Antibody Fv design against a cadmium resistance regulatory protein

Target, a cadmium resistance regulatory protein from Bacillota: MDVLDKADITCDQTLVETDKVIKVSDFLDKPNIKKYFYALSKISDEKKLKIVFSLIAQESLCVCDIAYILDCSIATASHHLRKLYDENILGREKRGKMAYYFIKDDDLKELFAQLNK

Starting Fv: VH: QVQLQESGAELMKPGASVKLSCKTSGYTFTDYTIEWLKQRPGHGLEWVGEIYPLVNATKYNEKFKGRATFTADTSSNMAYMQLSSLTTEDSAIYYCARNIGPYIDGMAYWGQGTSVTVSS VL: DIVMTQSPSSLSVSAGEKVTLSCKSSQSLSDDDGDDTFLAWYQQKPGQAPKLLIYGASTRASGVPDRFTGSGSGTDFTLTISSVQAEDLAVYYCQNHYEFPFTFGAGTKLELK

Backbone model:
């Protein structure tokens, strides 16, 4: 392969605007931006997105409700819900034999609620 | 030991209804869904649907909607499938099955199958 | 409905050979993380109920010999039998567990020469 042609595709370091880069880096380091970036990166899957939007519409739902909404097995619904719980996106509580899930963080609730406008 | 035991072979006429049973043992019946499957020679396996006995919740493959009905009797640990308006295309072996775990898909436990023959 | 396509439809091999069976889905059976895939493999011998071999695309069910290996993600999956034995003669089915309806491939029949 032509190594020189590949080198020309790379970033031209002489065009880097250092003060812009520092300003963006400082913005990305803000605690609230990190939280939003983390949360959004964890819900990019279609089924996980449907779960989050369902919990914007209804404050809490059981695993069976979510399975019906997603049109999938209880096992698959539980899998997605437990991943979101382990990633601190959702909280949960057990009532009888059923687990109920809700959006854990008030800042995330507020962020996602803006989508309902 | 988990076991699913199905009812015996059925000889049916077109237009009739059949009710198949699946007796379960060796586990807590209400904790797991029961899956129902159909197998015709040359057509492989088809999922008919499932029942969750704890809350009597059902899901049906649209191909069988309106003709298949699932019920469960938690006092006897029995699941049932009724199939109505039979045609010769309903001639098949029907299985009941249970997944590995209540939250782990994979049908690890199967009944022996019930042969249903529909002929005029 | 997710369509499951298996190839080949049948396969004749000698004992001890390595075989690879293909299963393709019409849409992804994996989540965005790629950590989890909702595909199962079953073995069925004549006159018997199916037997679960693999779930989660790559996890062997209890009691399944090490010669059976599942792999793949997204839409492309394989079942590999590293050294075929006489008892492995069967039809092999893949199955979508990602969403309802659960759907199966048409099967691959494995025969010994």

The site is mostly helical. At its centre is a target loop, Asp71 to Ser73, leading into a helix that runs through Ile74, Thr76, His79, Arg82 and Lys83. One flank is charged, with target Lys42, Asp45, Lys47 and Lys48. The other is more hydrophobic, with target Cys64, Ala67, Tyr68 and Met98.

All structures here are models, and computation, not experiment, decides whether a replacement strengthens binding, weakens it or leaves it alone. Residues are numbered sequentially along each chain, not by an antibody scheme. Each round modifies the template, meaning the best design so far. The first template is the starting Fv, which cannot be placed reliably on the target.

Round 1. The heavy-chain Lys59Met/Tyr103His variant is predicted to be a better binder than the starting Fv, and it becomes the template. A defined complex emerges, with Met59 in CDR-H2 lying against target Tyr68. His103 in CDR-H3 touches target Ser78 and Arg82 and hydrogen-bonds to the arginine. An uncharged methionine plausibly suits an aromatic neighbour, and histidine may fit beside the helix more easily than tyrosine, but the two effects cannot be separated.

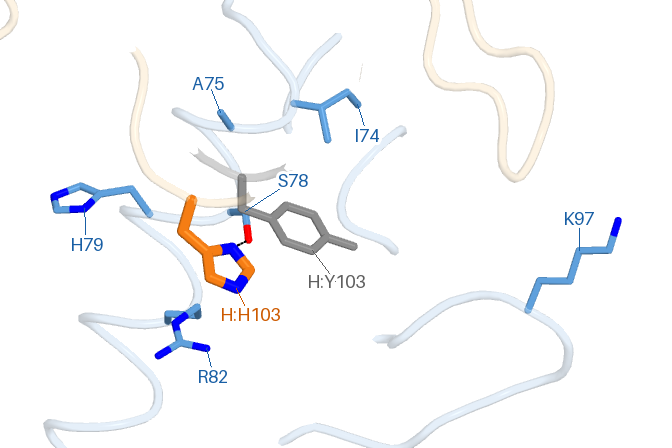
Heavy-chain Tyr103His, with the old side chain in gray, the new one in orange and target residues including Ser78, His79 and Arg82 in blue. Only one of the repeated predictions is pictured each time, with dashes for its possible hydrogen bonds; the text counts only contacts that most of the models share.

Round 2. Given heavy-chain Val55Tyr/Asp105Ala, the Fv is predicted to bind worse, so the template stays. In the template, heavy-chain Val55 rests against target Lys97 and Met98, while heavy-chain Asp105 hydrogen-bonds to target Ser73 and Thr76. The variant has no dependable binding geometry. Alanine cannot make those side-chain hydrogen bonds and tyrosine may crowd the valine's space, so either could be responsible.

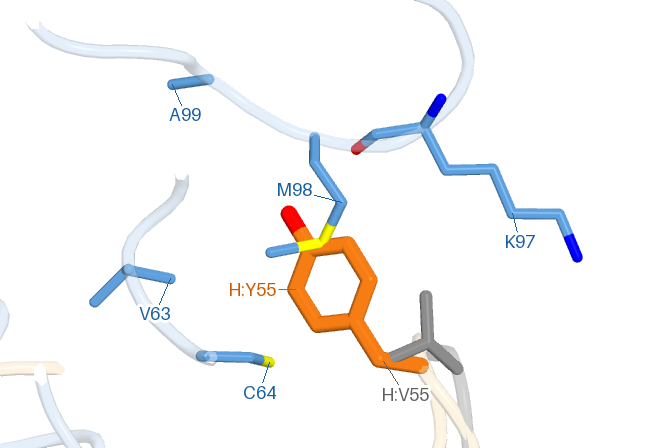
Heavy-chain Val55Tyr, overlaid on the template's pose, near target Cys64, Lys97 and Met98.

Round 3. With light-chain Phe100Leu in place, the modelled Fv appears to outbind the template, and the replacement is kept. Both versions of this CDR-L3 residue sit against target Asp71, Cys72 and Ser73, with a main-chain hydrogen bond to the Asp71 backbone. Elsewhere, light-chain Phe38 and His97 lose contacts with target Thr76, and light-chain Glu99 loses its salt bridge to target Lys47. The contacts do not explain the gain, though leucine may fit the loop more comfortably.

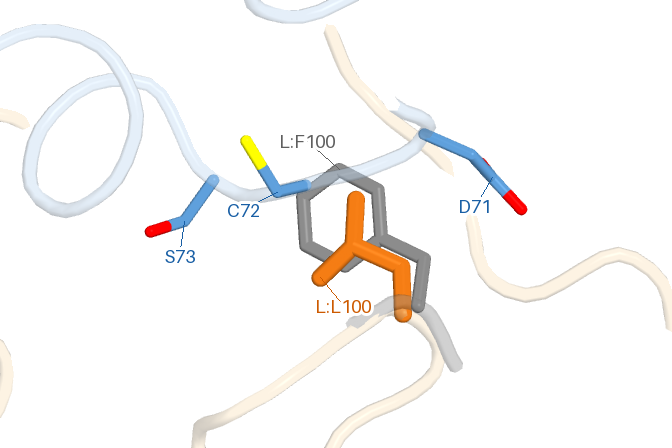
Light-chain Phe100Leu beside target Asp71, Cys72 and Ser73.

Round 4. The light-chain Asp35Glu variant is computed to be about as good a binder as the template and is not carried forward. Either acid at this CDR-L1 position forms a salt bridge with target Lys83 while lying near the like charge of target Glu87. Lengthening the side chain leaves that balance intact, which may be why little changes.

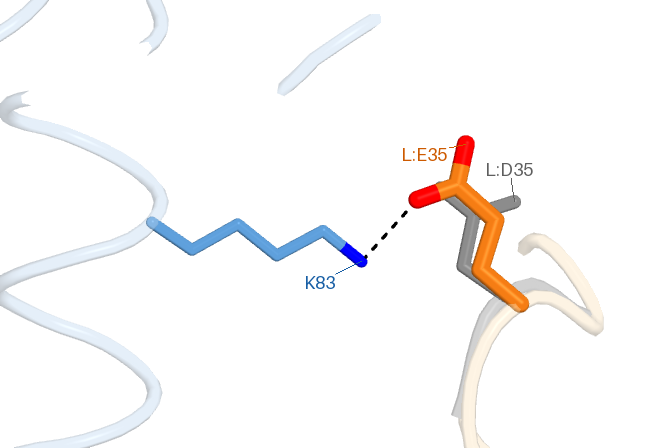
Light-chain Asp35Glu beside target Lys83.

Round 5. If the Fv is given light-chain Tyr98Leu/Phe102Asn, it is expected to bind better, and both replacements enter the template. In CDR-L3, Leu98 keeps the tyrosine's contact with target Lys47, while Asn102 only grazes target Ser73, where phenylalanine makes fuller contact. The new interactions arise in CDR-L1: light-chain Asp31 and Asp33 form salt bridges with target Lys83, and light-chain Phe38 again meets target Thr76. The smaller side chains may let that neighbouring loop settle, though neither can be credited individually.

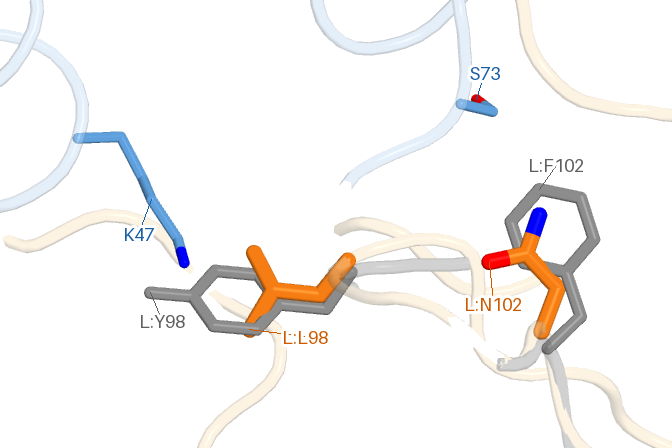
Light-chain Tyr98Leu/Phe102Asn with target Lys47 and Ser73.

Round 6. With light-chain Asp33Ser, the Fv appears to match the template in predicted binding, and the template is unchanged. The aspartate forms salt bridges with target Lys48 and Lys83, whereas serine hardly reaches Lys83. These bridges seem dispensable, perhaps because pairing charges at a surface barely repays the cost of displacing their water.

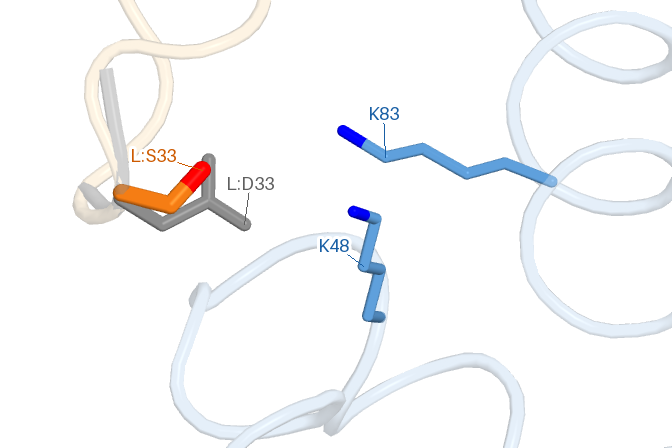
Light-chain Asp33Ser with target Lys48 and Lys83.

Round 7. The variant combining heavy-chain Met59Lys/His103Tyr with light-chain Leu100Phe/Asn102Phe is predicted to be a far worse binder and is dropped. In the template, the two heavy-chain residues contact target Ala67, Tyr68, Ser78 and Arg82, and light-chain Leu100 covers the central loop. After the reversions, no convincing complex forms. Only light-chain Leu98 still differs from the starting Fv, so it seems insufficient on its own.

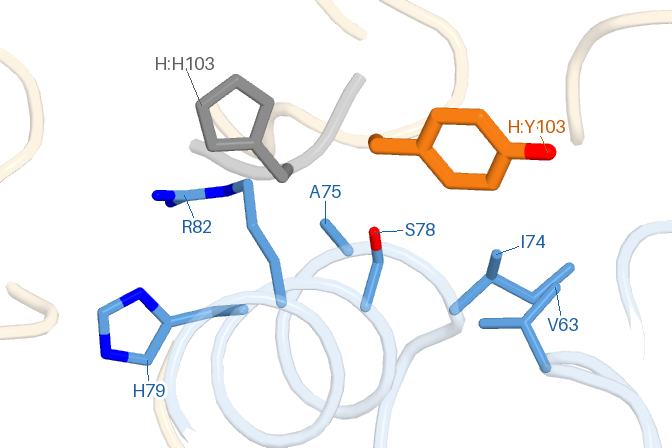
Heavy-chain His103Tyr near target Ser78, His79 and Arg82.

Round 8. Given light-chain Leu100Phe alone, the Fv is expected to bind worse, and leucine stays. Phenylalanine keeps the same contacts with target Asp71, Cys72 and Ser73, although light-chain Asp33 now lies near the like charge of target Glu87. The result agrees with round 3: leucine is favored in two backgrounds, for a reason the local contacts do not reveal.

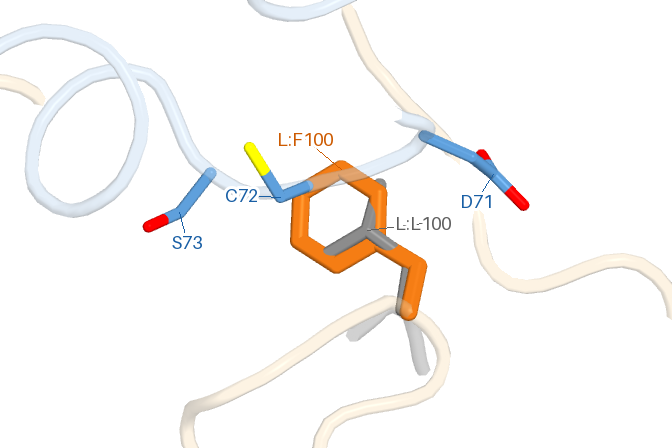
Light-chain Leu100Phe beside target Asp71, Cys72 and Ser73.

Round 9. With heavy-chain Thr33His/Asp105Glu and light-chain Asp36Lys/Leu100Lys in place, the modelled Fv underperforms the template by a wide margin and is set aside. Its position on the target becomes uncertain. In the template, heavy-chain Thr33 touches target Ile74, heavy-chain Asp105 hydrogen-bonds to target Ser73 and Thr76, and light-chain Leu100 lies on the central loop. Light-chain Asp36 hydrogen-bonds to target His79 and pairs with target Lys83, so a lysine there could be repelled. The larger heavy-chain residues could also crowd the helix, and no single cause can be assigned.

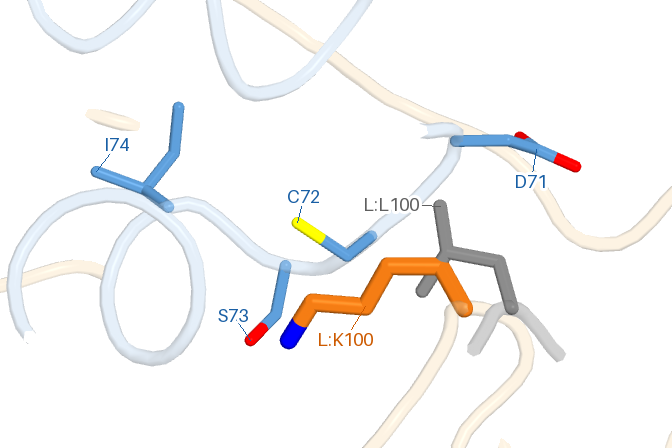
Light-chain Leu100Lys, overlaid on the template's pose, with target Asp71 through Ile74.

Round 10. The light-chain Gly34Asp variant is predicted to bind about as well as the template and is not adopted. Glycine makes no lasting contact, while aspartate bridges to target Lys48 and Lys83, near the like charge of Glu87. Light-chain Asp33 gains contacts with target Ile43 and Ser44, but light-chain Asp31, Asp33 and Asp35 all lose their bridges to Lys83. The loop's acids seem to compete for one lysine, so adding another mostly exchanges partners.

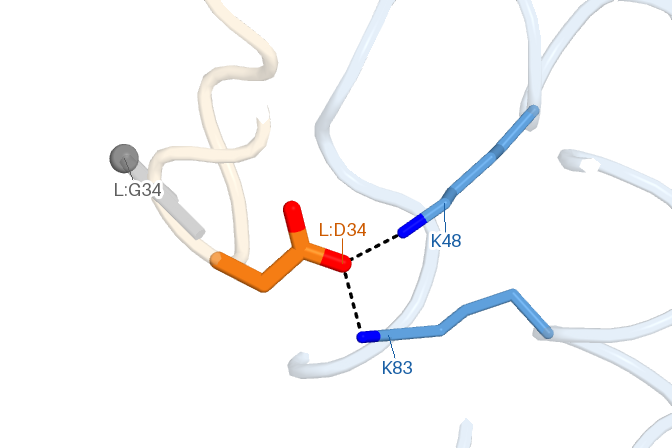
Light-chain Gly34Asp with target Lys48 and Lys83, the template overlaid on the variant's pose.

Round 11. If given light-chain Asp32Lys/Asp33Ser/Gly34Asp/Thr37Ser, the Fv is expected to bind better, and this variant becomes the template. Light-chain Lys32 keeps the packing and backbone hydrogen bond to target Asp45, without the aspartate's like charge. Light-chain Ser33 hydrogen-bonds to target Lys48 and the Lys42 backbone. Light-chain Asp34 bridges to target Lys48 and Lys83, as light-chain Asp31 and Asp35 release Lys83. Position 37 makes no consistent contact either way, and heavy-chain His103 gains a backbone hydrogen bond to target His79. Since Asp33Ser and Gly34Asp are each neutral alone, relief of the repulsion at Asp45 is a plausible explanation, but the replacements may only work together.

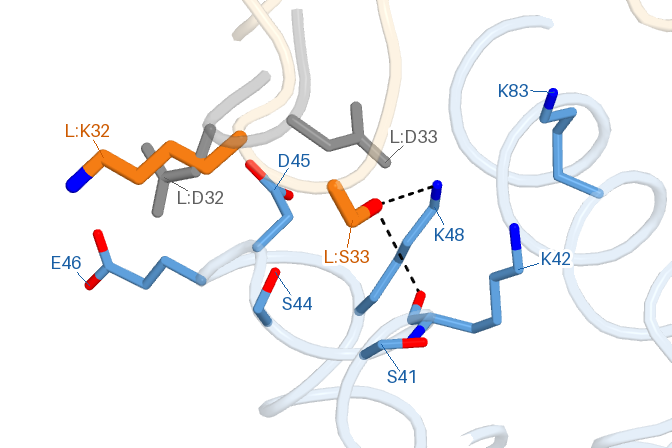
Light-chain Asp32Lys/Asp33Ser near target Lys42, Asp45, Lys48 and Lys83.

Round 12. With heavy-chain Met59Glu and light-chain Asp31Arg in place, predicted binding falls far below the template's, and neither is kept. The variant cannot be placed with confidence. Glutamate puts a charge where methionine lies against target Ala67 and Tyr68. Arginine removes an acid near target Asp45, but it also sets a positive charge where that acid pairs with target Lys48. Either mismatch could account for the loss.

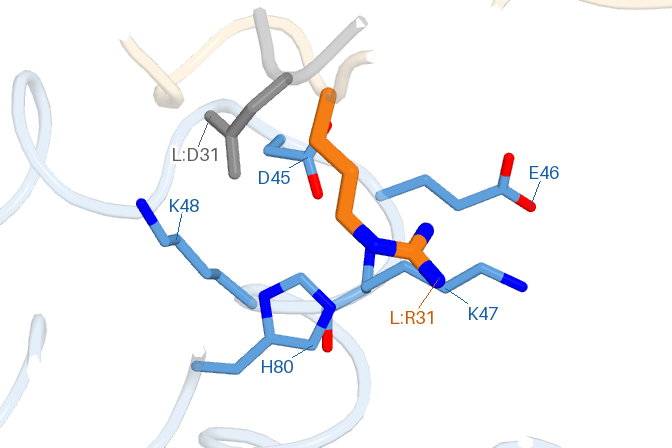
Light-chain Asp31Arg, overlaid on the template's pose, near target Asp45, Lys47 and Lys48.

Round 13. The heavy-chain Tyr52Leu variant is computed to be a worse binder, so tyrosine stays. Its ring in CDR-H2 spans target Cys64, Ile74 and Met98, whereas leucine reaches only Ile74. Heavy-chain His103 also loses its hydrogen bonds to target His79 and Arg82. This patch appears to need a broad side chain, and hydrophobicity alone seems insufficient.

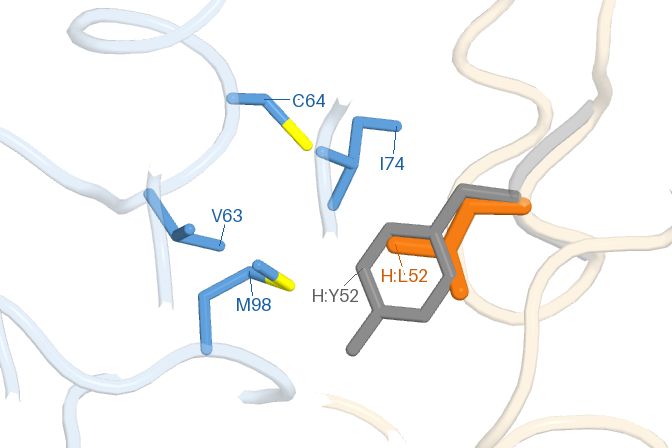
Heavy-chain Tyr52Leu with target Val63, Cys64, Ile74 and Met98.

Round 14. Given heavy-chain Glu50Pro/Leu54Tyr, the Fv is expected to bind far worse, and the template stands. Heavy-chain Glu50 touches target Ser73 and hydrogen-bonds to the Ile74 backbone, and proline does neither. Heavy-chain Tyr54 retains leucine's contacts with target Lys97 and Met98 and adds a hydrogen bond to the Lys97 backbone. Nearby, heavy-chain Ala57 loses touch with target Cys64. Proline, which can also distort a strand, is the likelier cause, although it is not tested alone.

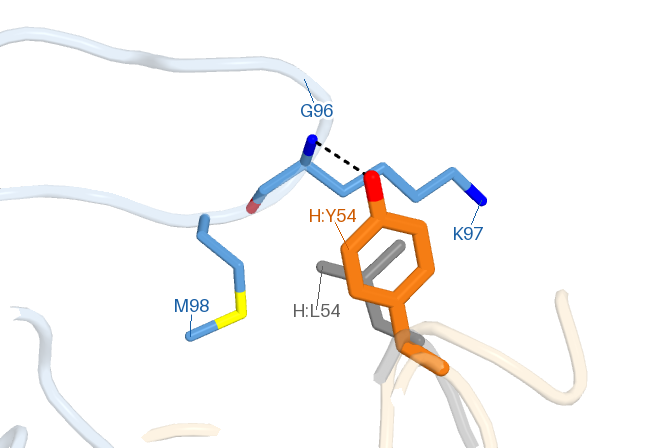
Heavy-chain Leu54Tyr beside target Gly96, Lys97 and Met98.

The best design is that of round 11, which has a confidently modelled interface and is predicted to bind far better than the starting Fv. It carries heavy-chain Lys59Met/Tyr103His and light-chain Asp32Lys/Asp33Ser/Gly34Asp/Thr37Ser/Tyr98Leu/Phe100Leu/Phe102Asn.

Final Fv: VH: QVQLQESGAELMKPGASVKLSCKTSGYTFTDYTIEWLKQRPGHGLEWVGEIYPLVNATMYNEKFKGRATFTADTSSNMAYMQLSSLTTEDSAIYYCARNIGPHIDGMAYWGQGTSVTVSS VL: DIVMTQSPSSLSVSAGEKVTLSCKSSQSLSDKSDDDSFLAWYQQKPGQAPKLLIYGASTRASGVPDRFTGSGSGTDFTLTISSVQAEDLAVYYCQNHLELPNTFGAGTKLELK

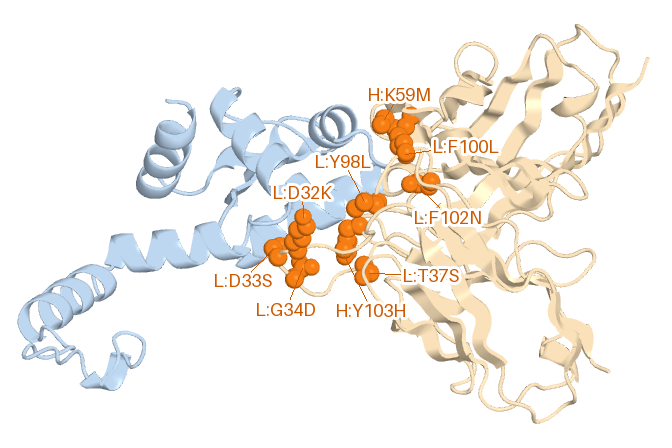
The final complex, with the target in pale blue, the Fv in pale orange and side chains that differ from the start as orange spheres.

At the centre of the site, the predictions favor acids that accept hydrogen bonds from the start of the target helix: heavy-chain Glu50 at target Ile74, and heavy-chain Asp105 at target Thr76. Heavy-chain His103 adds polar contacts further along, at target His79 and Arg82. Against the target loop from Asp71 to Ser73, light-chain position 100 does better with leucine than with phenylalanine.

On the hydrophobic flank, they favor a broad aromatic at heavy-chain 52 and an uncharged methionine at heavy-chain 59. On the charged flank, they favor a mixed CDR-L1, with light-chain Asp31 and Asp34 facing target lysines and light-chain Lys32 beside target Asp45, along with the smaller Leu98 and Asn102 in CDR-L3. Of these preferences, only those at heavy-chain 52 and light-chain 100 rest on single replacements.

The predictions argue against trimming heavy-chain Tyr52 and, less certainly, against disturbing the two central acids, charging heavy-chain 59 or reversing the charge at light-chain 31 or 36. Simply adding another acid around target Lys83 brings no predicted gain.